The target was the bacterial ditrans,polycis-undecaprenyl-diphosphate synthase ((2E,6E)-farnesyl-diphosphate specific).

Target sequence: MSGNPLRHIAIIMDGNNRWAKQRGKPGPQGHKAGVEKIRDVMASCRRHQVEVLTLFAFSSENWQRPPLEVEALMTLFLGYLKREAKKLNKEGVRLRVIGRRDRFSAKIQKAIVKAESLAAVGDTTLVIAADYGGQWDIVNAAKQVAEKIQRGEMSLDDVDEAALGAGITMSDLPPPDLLIRTGGEHRISNFLLWQAAYSELYFSDLYWPDFGEEALDEAIEDFHQRQRRFGKTSEQVEQER

Starting minibinder: MSSKRLRFLLHALAEAFDDYEDYDDLDDDDEEFLDVLVDIFRDEARREGYPNSEVIRLLERRFSKFRKFFRRFR

Predicted starting complex, target first:
């Protein structure tokens, strides 16, 4: 009630390949199971009145794969999203895809634009980070600032966090309040490096295909408990000295 | 085909086709995504020494309900 609203959840979806291997299944089947889980998580987010859900589709662990396998998995994932765009729109979900697009084929770039147009408005925004890197994002924002300086629209002395932040991906959305990583690893993997400066971090040992509504509810409850504890911890520490 | 990479890509193709009944169930956008996946598979198969005709015959047999789709690669 009086705590900070939970407006934006960001998730690093890890563990699809390990989930499949554990079950004796091919890797792409683990990724299909992971895509199907997105619907469950999105439904839970909407029940909790979360405004933005950002999903990191391909963590740094997938970057160690042969480039052709990564391209195939990305193509599968985006094809699935294109097919789901009409359903997302009917459910009141806006779709946005962030990251580099220039490394996808022209056919896939066009399909991404079409999927976004089919789900262009909604009460809830689903953001898919496909070929995204946090360092890439910061460099792009810096270039935008440099271009403004070159055009005489800004002086060097005007450069601050707000000026740079205006060029960061998703600057039009509330910043992530809670950043979750599935799959057992405890690291950020070049995700949302700027945007997550004040995010609560939550790490789950569950593989992404096992991260369902109950697991998300637990992470959300943990977030709210941290907000309550933070307000009390300072006072409690002073009293319990 | 027995290579790990080609088997992975073949499974990716299988997952992509799994949501469709047959060729007539594909729209133009679906075909664009499938084109990319097939090209990835063909590029890897070529690198491993498989002639295109052999690759296309394999795909047509494995995904027989979509045989018309594969004609563009012959």
């Amino acid at each position: 009630m009086s705590g900070n609203p939970l407006r934006h959840i960001a998730i690093i979806m890890d563990g699809n390949n390990r989930w499949a291997k554990q079950r004796g299944k091919p890797g792409p089947q683990g990724h299909k199971a992971g895509v199907e889980k997105i619907r469950d998580v999105m439904a839970s987010c909407r029940r909790h009145q979360v405004e933005v859900l950002t999903l990191f589709a391909f963590s740094s662990e997938n970057w160690q794969r042969p480039p052709l396998e990564v391209e195939a998995l990305m193509t599968l994932f985006l094809g699935y999203l294109k097919r789901e765009a009409k359903k997302l729109n009917k459910e009141g979900v806006r779709l946005r895809v962030i990251g580099r697009r220039d490394r996808f084929s022209a056919k896939i770039q066009k399909a991404i634009v079409k999927a976004e147009s089919l789900a262009a408005v909604g009460d809830t925004t689903l953001v898919i980070a496909a070929d995204y890197g946090g360092q890439w994002d910061i460099v792009n924002a810096a270039k935008q600032v440099a271009e403004k300086i070159q055009r005489g629209e800004m002086s060097l002395d005007d450069v601050d966090e707000a000026a740079l932040g205006a060029g960061i991906t998703m600057s039009d959305l509330p910043p992530p309040d809670l950043l979750i990583r599935t799959g057992g690893e405890h690291r950020i993997s070049n995700f949302l490096l700027w945007q997550a400066a004040y995010s609560e971090l939550y790490f789950s040992d569950l593989y992404w295909p096992d991260f369902g509504e109950e697991a998300l509810d637990e992470a959300i409850e943990d977030f709210h408990q941290r907000q309550r504890r933070f307000g009390k911890t300072s006072e409690q520490v002073e009293q319990e000295r | 085909m027995s290579s790990k990479r080609l088997r992975f890509l073949l499974h990716a193709l299988a997952e992509a086709f799994d949501d469709y009944e047959d060729y007539d169930d594909l729209d133009d956008d679906d075909e664009e995504f499938l084109d990319v996946l097939v090209d990835i598979f063909r590029d890897e198969a070529r690198r491993e020494g498989y002639p295109n005709s052999e690759v296309i015959r394999l795909l047509e047999r494995r995904f027989s309900k979509f045989r018309k789709f594969f004609r563009r690669f012959r």

Nothing was measured in a lab: every structure was computed, and every effect was judged from the predicted interface.

## Mutant 1: F8M, E15L, F33K

In the binder's first helix, Phe8 lay against the target's Pro28, Arg65, Glu69 and Leu73, while Glu15 met Pro28, Gln29 and Leu76 and paired with Lys32. In its second helix, Phe33 covered the target's Thr75, Leu78, Gly79, Lys82, Ile108 and Ala111.

Predicted affinity fell sharply from that of the starting design, and the binder could not be placed reliably. Burying a lysine in a largely nonpolar patch may have hurt, but the other mutations could also have been responsible.

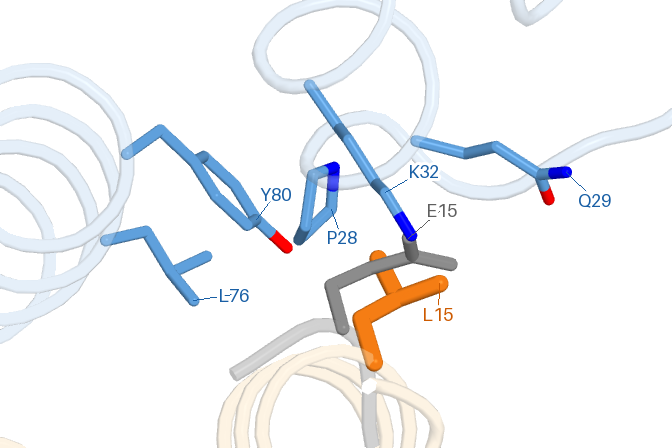
E15L near the target's Pro28, Gln29, Lys32, Leu76 and Tyr80, with the old side chain gray, the new one orange and target residues blue. Each close-up shows one of several predicted models, with close polar atoms joined by dashes; the text follows the consensus of the predictions, so the two can differ.

## Mutant 2: H11E

His11, in the binder's first helix, rested against the target's Pro26 and Pro28. With glutamate there, the modelled association was about as strong as in the working design, which remained the starting sequence. Glutamate reached the same prolines, suggesting that they did not require a ring.

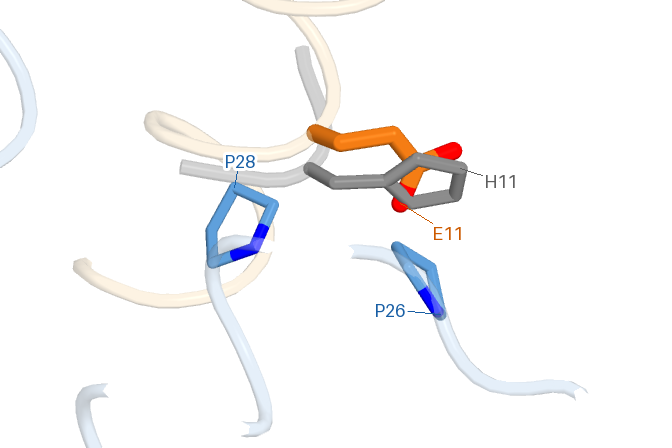
H11E beside the target's Pro26 and Pro28.

## Mutant 3: E44I

Glu44, in the binder's second helix, leaned on the target's Leu68. There was reason to expect that E44I made binding much weaker, and no dependable complex emerged. Isoleucine might seem a natural partner for leucine, so the contacts did not explain this. Perhaps its branching near the backbone suited the site poorly.

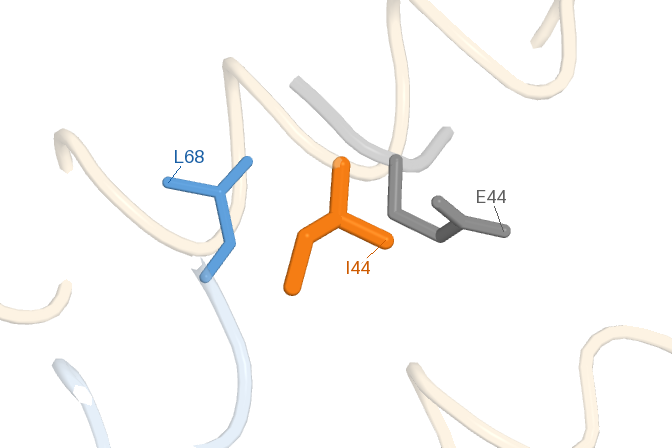
E44I next to the target's Leu68.

## Mutant 4: F8V, E15R, D27E

Binder Phe8 and Glu15 flanked the target's Pro28, and Asp27, in the binder's loop, formed a salt bridge with the target's Lys82.

This mutant was predicted to underperform the working design by a wide margin, and its placement was uncertain. Valine may have been too small to replace the ring, and arginine may have repelled the target's Lys32, though neither was tested alone.

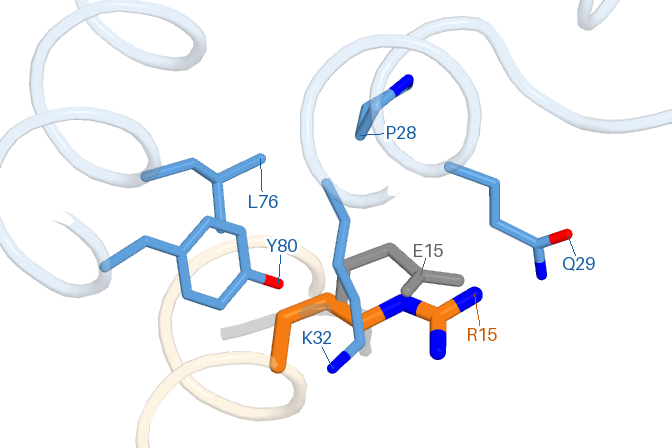
E15R among the target's Pro28, Gln29, Lys32, Leu76 and Tyr80.

## Mutant 5: L9H

Leu9, in the binder's first helix, only grazed the target's Leu68 and Ala72. For L9H, predicted affinity rose, and this mutant became the working design. Histidine settled against the target's Leu68 and Glu69. A polar ring plausibly suited a spot where a greasy side chain neighboured a charged one.

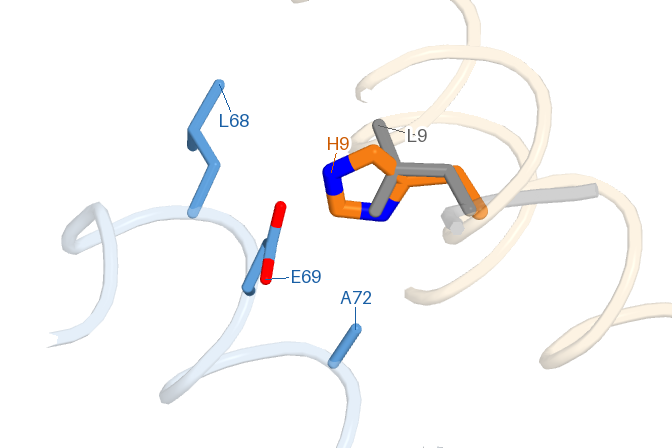
L9H with the target's Leu68, Glu69 and Ala72.

## Mutant 6: Y20F, I40L, D43A

Tyr20, in the binder's loop, lay along the target's Arg83 and hydrogen-bonded to it. In the second helix, Ile40 met the target's Leu68, Glu71 and Ala72, while Asp43 just brushed Leu68.

Computed binding was about as strong as in the working design, and the mutations were not kept. Phe20 still lay on Arg83, Leu40 retained Glu71 and Ala72, and Ala43 remained marginal. Apparently enough nonpolar contact survived.

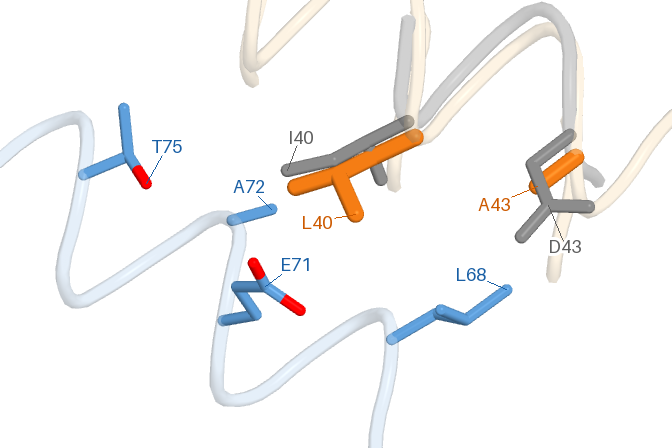
I40L and D43A facing the target's Leu68, Glu71, Ala72 and Thr75.

## Mutant 7: H9M, E15F, L37F

Binder His9 touched the target's Leu68 and Glu69. Glu15 now met the target's Pro28, Gln29 and Lys32, hydrogen-bonding to Gln29, and Leu37, in the second helix, nestled against the target's Ala72, Thr75 and Leu76.

These mutations were expected to weaken binding greatly, leaving no trustworthy arrangement to inspect. Lost polar interactions or crowding by the new rings could each have contributed.

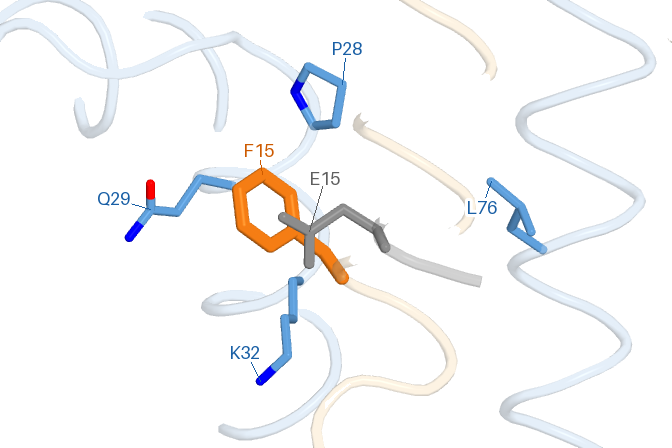
E15F near the target's Pro28, Gln29, Lys32 and Leu76.

## Mutant 8: F8A, A16E, D29A

Binder Phe8 filled the space between the target's Pro28 and Leu73, and nearby Ala16 skimmed the target's Leu76. Asp29, in the second helix, touched the target's Lys82 and paired with Lys114.

The mutant fell far short of the working design in predicted binding and found no convincing position. Removing a large ring and a salt bridge, while adding charge beside a leucine, offered several possible causes.

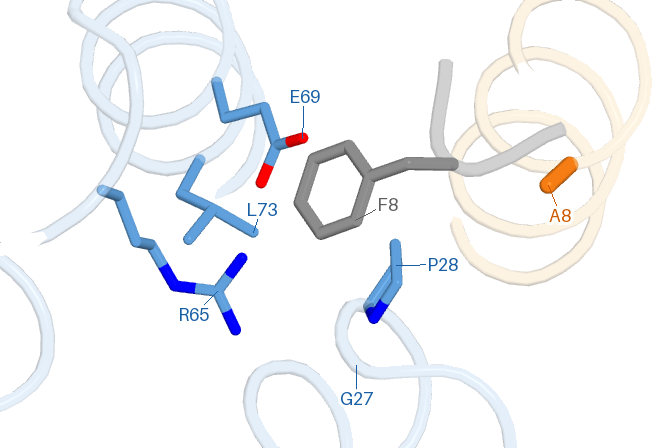
F8A, laid onto the earlier design's pose, with the target's Gly27, Pro28, Arg65, Glu69 and Leu73.

## Mutant 9: E15D, Y20S, D27E

Binder Glu15 hydrogen-bonded to the target's Gln29, Tyr20 did so to Arg83, and Asp27 paired with Lys82.

Predicted affinity dropped steeply. Asp15 scarcely reached Gln29, Ser20 and Glu27 made no lasting contact, and binder Asp19 lost its salt bridge to Arg83. Both acidic replacements preserved charge, so side-chain length may have mattered, as may the loss of the tyrosine ring.

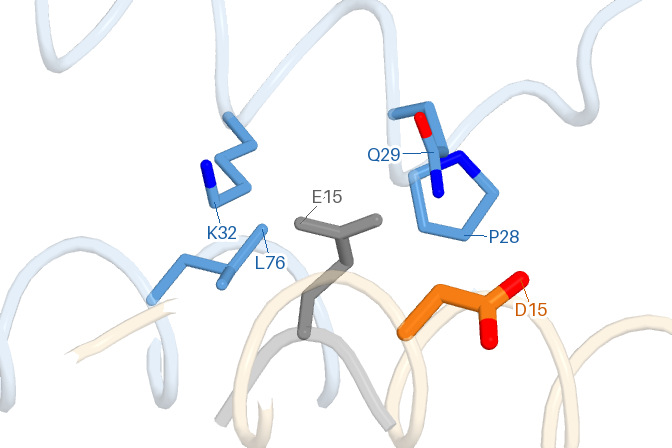
E15D with the target's Pro28, Gln29, Lys32 and Leu76.

## Mutant 10: F17L, E32D, E44Q

Phe17, in the binder's first helix, had no consistent target contact. In the second helix, Glu32 touched the target's Lys107, and Glu44 by now only skimmed Leu68.

The modelled association was stronger, and all three mutations entered the working design. Leu17 stayed off the target and Asp32 kept Lys107, while Gln44 and binder Arg47 both closed onto Leu68. Neutral glutamine may have sat more easily beside leucine while remaining polar and flexible, unlike isoleucine, but no mutation could be credited individually.

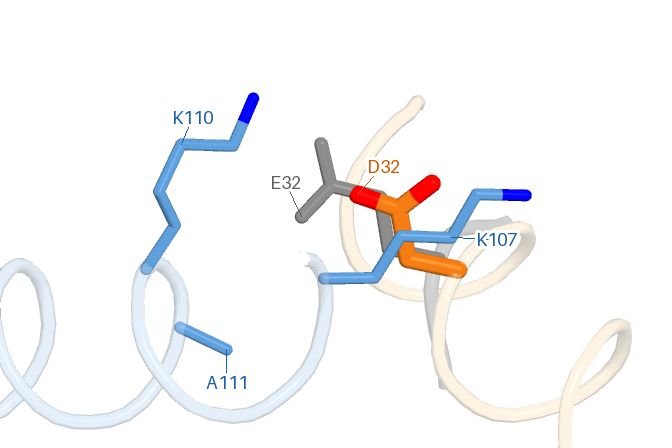
Binder E32D near the target's Lys107, Lys110 and Ala111.

## Mutant 11: D19L, F33R, D43N

Asp19, in the binder's loop, formed salt bridges with the target's Lys32 and Arg83. Phe33 spanned the target patch around Leu78 and Ile108, and Asp43 rested on the target's Leu68.

There was reason to expect weaker binding. Leu19 traded the salt bridges for contact with the target's Gly79, Tyr80 and Arg83, and Asn43 left Leu68, as did binder Arg47. Arg33 covered less of the patch and brought positive charge close to the target's Lys82. Poorer charge matching was a likely cause.

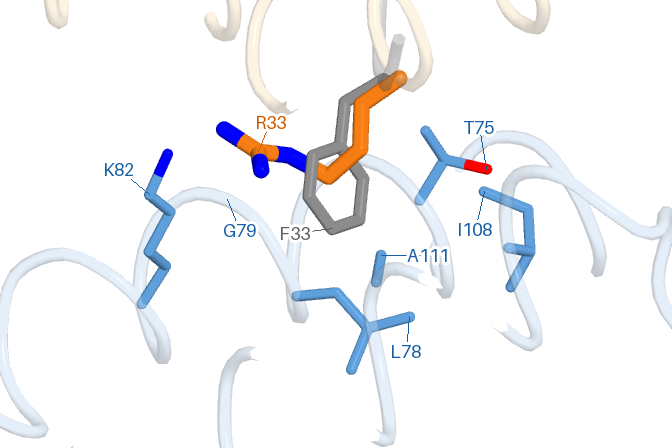
F33R among the target's Thr75, Leu78, Gly79, Lys82, Ile108 and Ala111.

## Mutant 12: A12P

Ala12, within the binder's first helix, sat against the target's Pro28. A12P was predicted to bind far less well than the working design. Proline kept Pro28 and added the target's Ala72, but binder Phe8 came away from Pro28, Glu69 and Leu73. Proline cannot donate a backbone hydrogen bond, so it probably distorted the helix and displaced that ring.

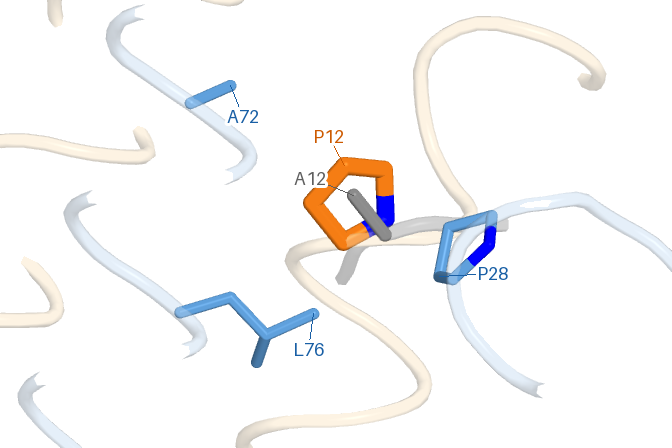
A12P beside the target's Pro28, Ala72 and Leu76.

## Mutant 13: D30E

Asp30, in the binder's second helix, formed a salt bridge with the target's Lys82. For D30E, predicted affinity stayed level, and the working design was retained. Glu30 only brushed the target's Arg83, but binder Asp29 took up a salt bridge with Lys82. Neighbouring acids seemed able to cover for one another.

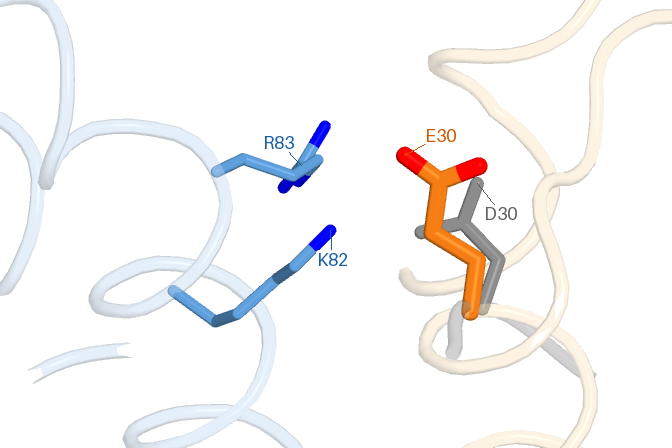
D30E with the target's Lys82 and Arg83.

## Mutant 14: H11L, A16G, F33I

Binder His11 lay on the target's Pro26 and Pro28, Ala16 grazed Leu76, and Phe33 stretched from Thr75 across to Ala111.

Computed binding was about as strong as before, and the mutations were not kept. Leu11 retained the prolines and Gly16 remained marginal. Ile33 touched only the target's Gly79, while binder Ala12 and Glu15 slipped off Pro28 and Val36 gained the target's Lys107. The contacts did not explain why these losses cost so little, though isoleucine at least added no positive charge.

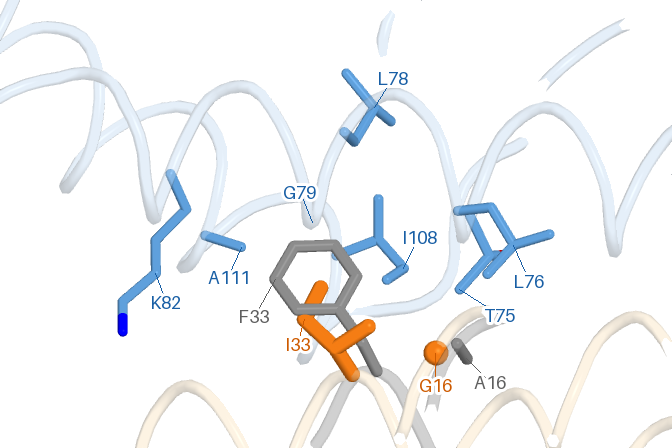
F33I and A16G near the target's Thr75, Leu76, Leu78, Gly79, Lys82, Ile108 and Ala111.

## Mutant 15: H9Q

Binder His9 rested against the target's Leu68 and Glu69. H9Q was expected to leave binding neither stronger nor weaker, and histidine stayed. Gln9 hydrogen-bonded to the backbone of Leu68, while binder Glu15 lost its salt bridge to the target's Lys32. Polarity at position 9 may therefore have mattered more than a ring.

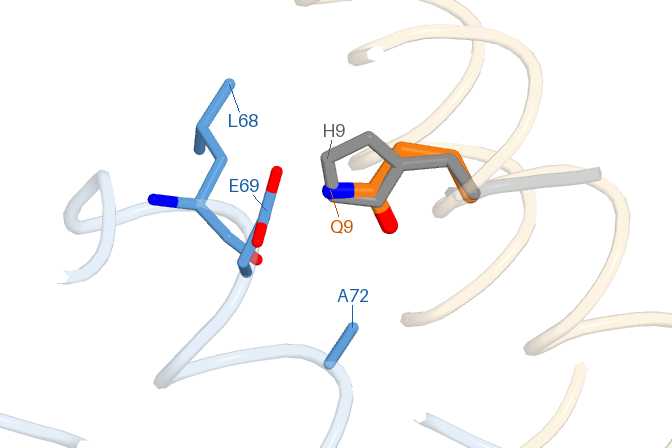
H9Q beside the target's Leu68, Glu69 and Ala72.

## Mutant 16: A12V

Binder Ala12 touched only the target's Pro28. A12V matched the working design in predicted binding and was not adopted. Valine also reached the target's Ala72 and Leu76, although binder Glu15 lost its pairing with the target's Lys32. The site evidently had room, which suggested that proline's difficulty lay in the backbone.

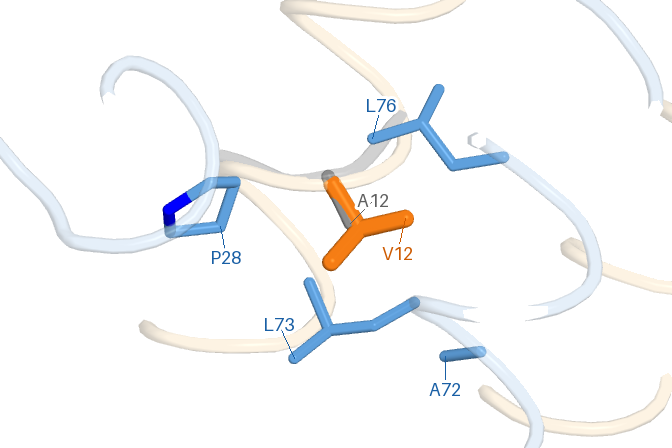
A12V among the target's Pro28, Ala72, Leu73 and Leu76.

## Mutant 17: Y20F

Binder Tyr20 hydrogen-bonded to the target's Arg83. With Y20F alone, predicted affinity held steady, and tyrosine was retained. Phenylalanine lay against the arginine instead, so an aromatic ring appeared sufficient without the hydroxyl.

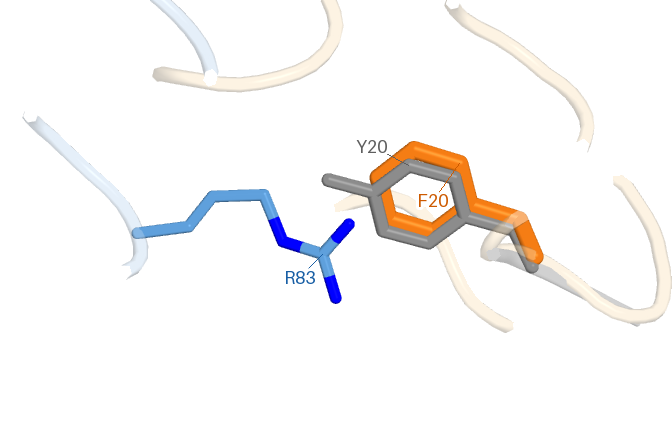
Y20F next to the target's Arg83.

## Mutant 18: D18W

Asp18, at the end of the binder's first helix, paired with the target's Lys32. With D18W, the modelled association was about as strong as in the working design, which stood unchanged. Tryptophan hardly reached the lysine. That salt bridge was perhaps dispensable because binder Glu15 and Asp19 offered other partners.

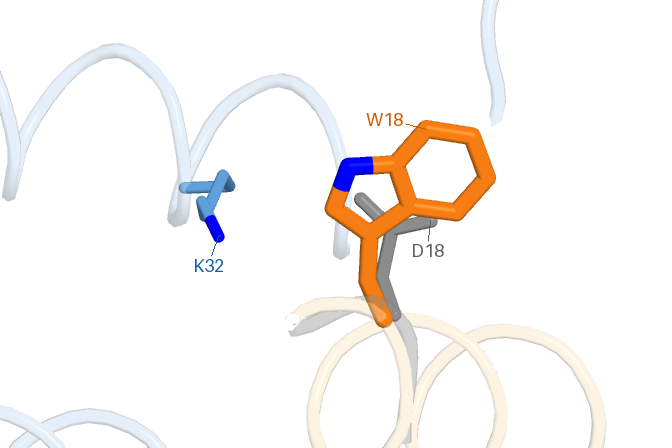
D18W next to the target's Lys32.

## What the predictions favored

The best design was mutant 10, carrying L9H, F17L, E32D and E44Q. Its interface was modelled with confidence, and it was predicted to bind far better than the starting design.

Final sequence: MSSKRLRFHLHALAEALDDYEDYDDLDDDDEDFLDVLVDIFRDQARREGYPNSEVIRLLERRFSKFRKFFRRFR

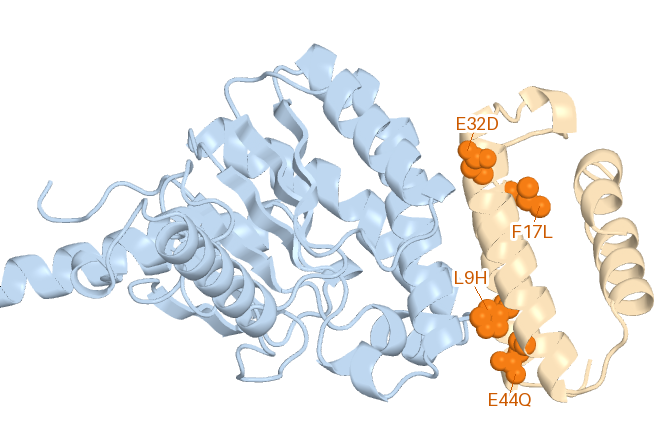
The final complex, with the target pale blue, the binder pale orange and side chains that differ from the start as orange spheres.

The predictions favored a nonpolar centre, with binder Phe8 and Ala12 against the target's Pro28, and Phe33, Val36, Leu37 and Ile40 spread from the target's Leu68 to Ile108. Valine was tolerated at binder position 12, as were isoleucine at 33 and leucine at 40 within combined mutants. Near the target's Leu68, polar residues fared well: histidine or glutamine at binder position 9, and glutamine at 44.

Around that centre, they favored binder acids facing the target's Lys32, Lys82, Arg83, Lys107 and Lys114, with an aromatic ring at binder position 20. Individual salt bridges could be spared, and position 11 accepted varied side chains. Every mutant replacing binder Phe8 or Glu15 was predicted to bind far worse, although each carried other mutations too.

The clearest things to avoid were proline at binder position 12 and isoleucine at 44. Positive charge at 33, beside the target's Lys82, also looked unfavorable, though it was seen only in combinations.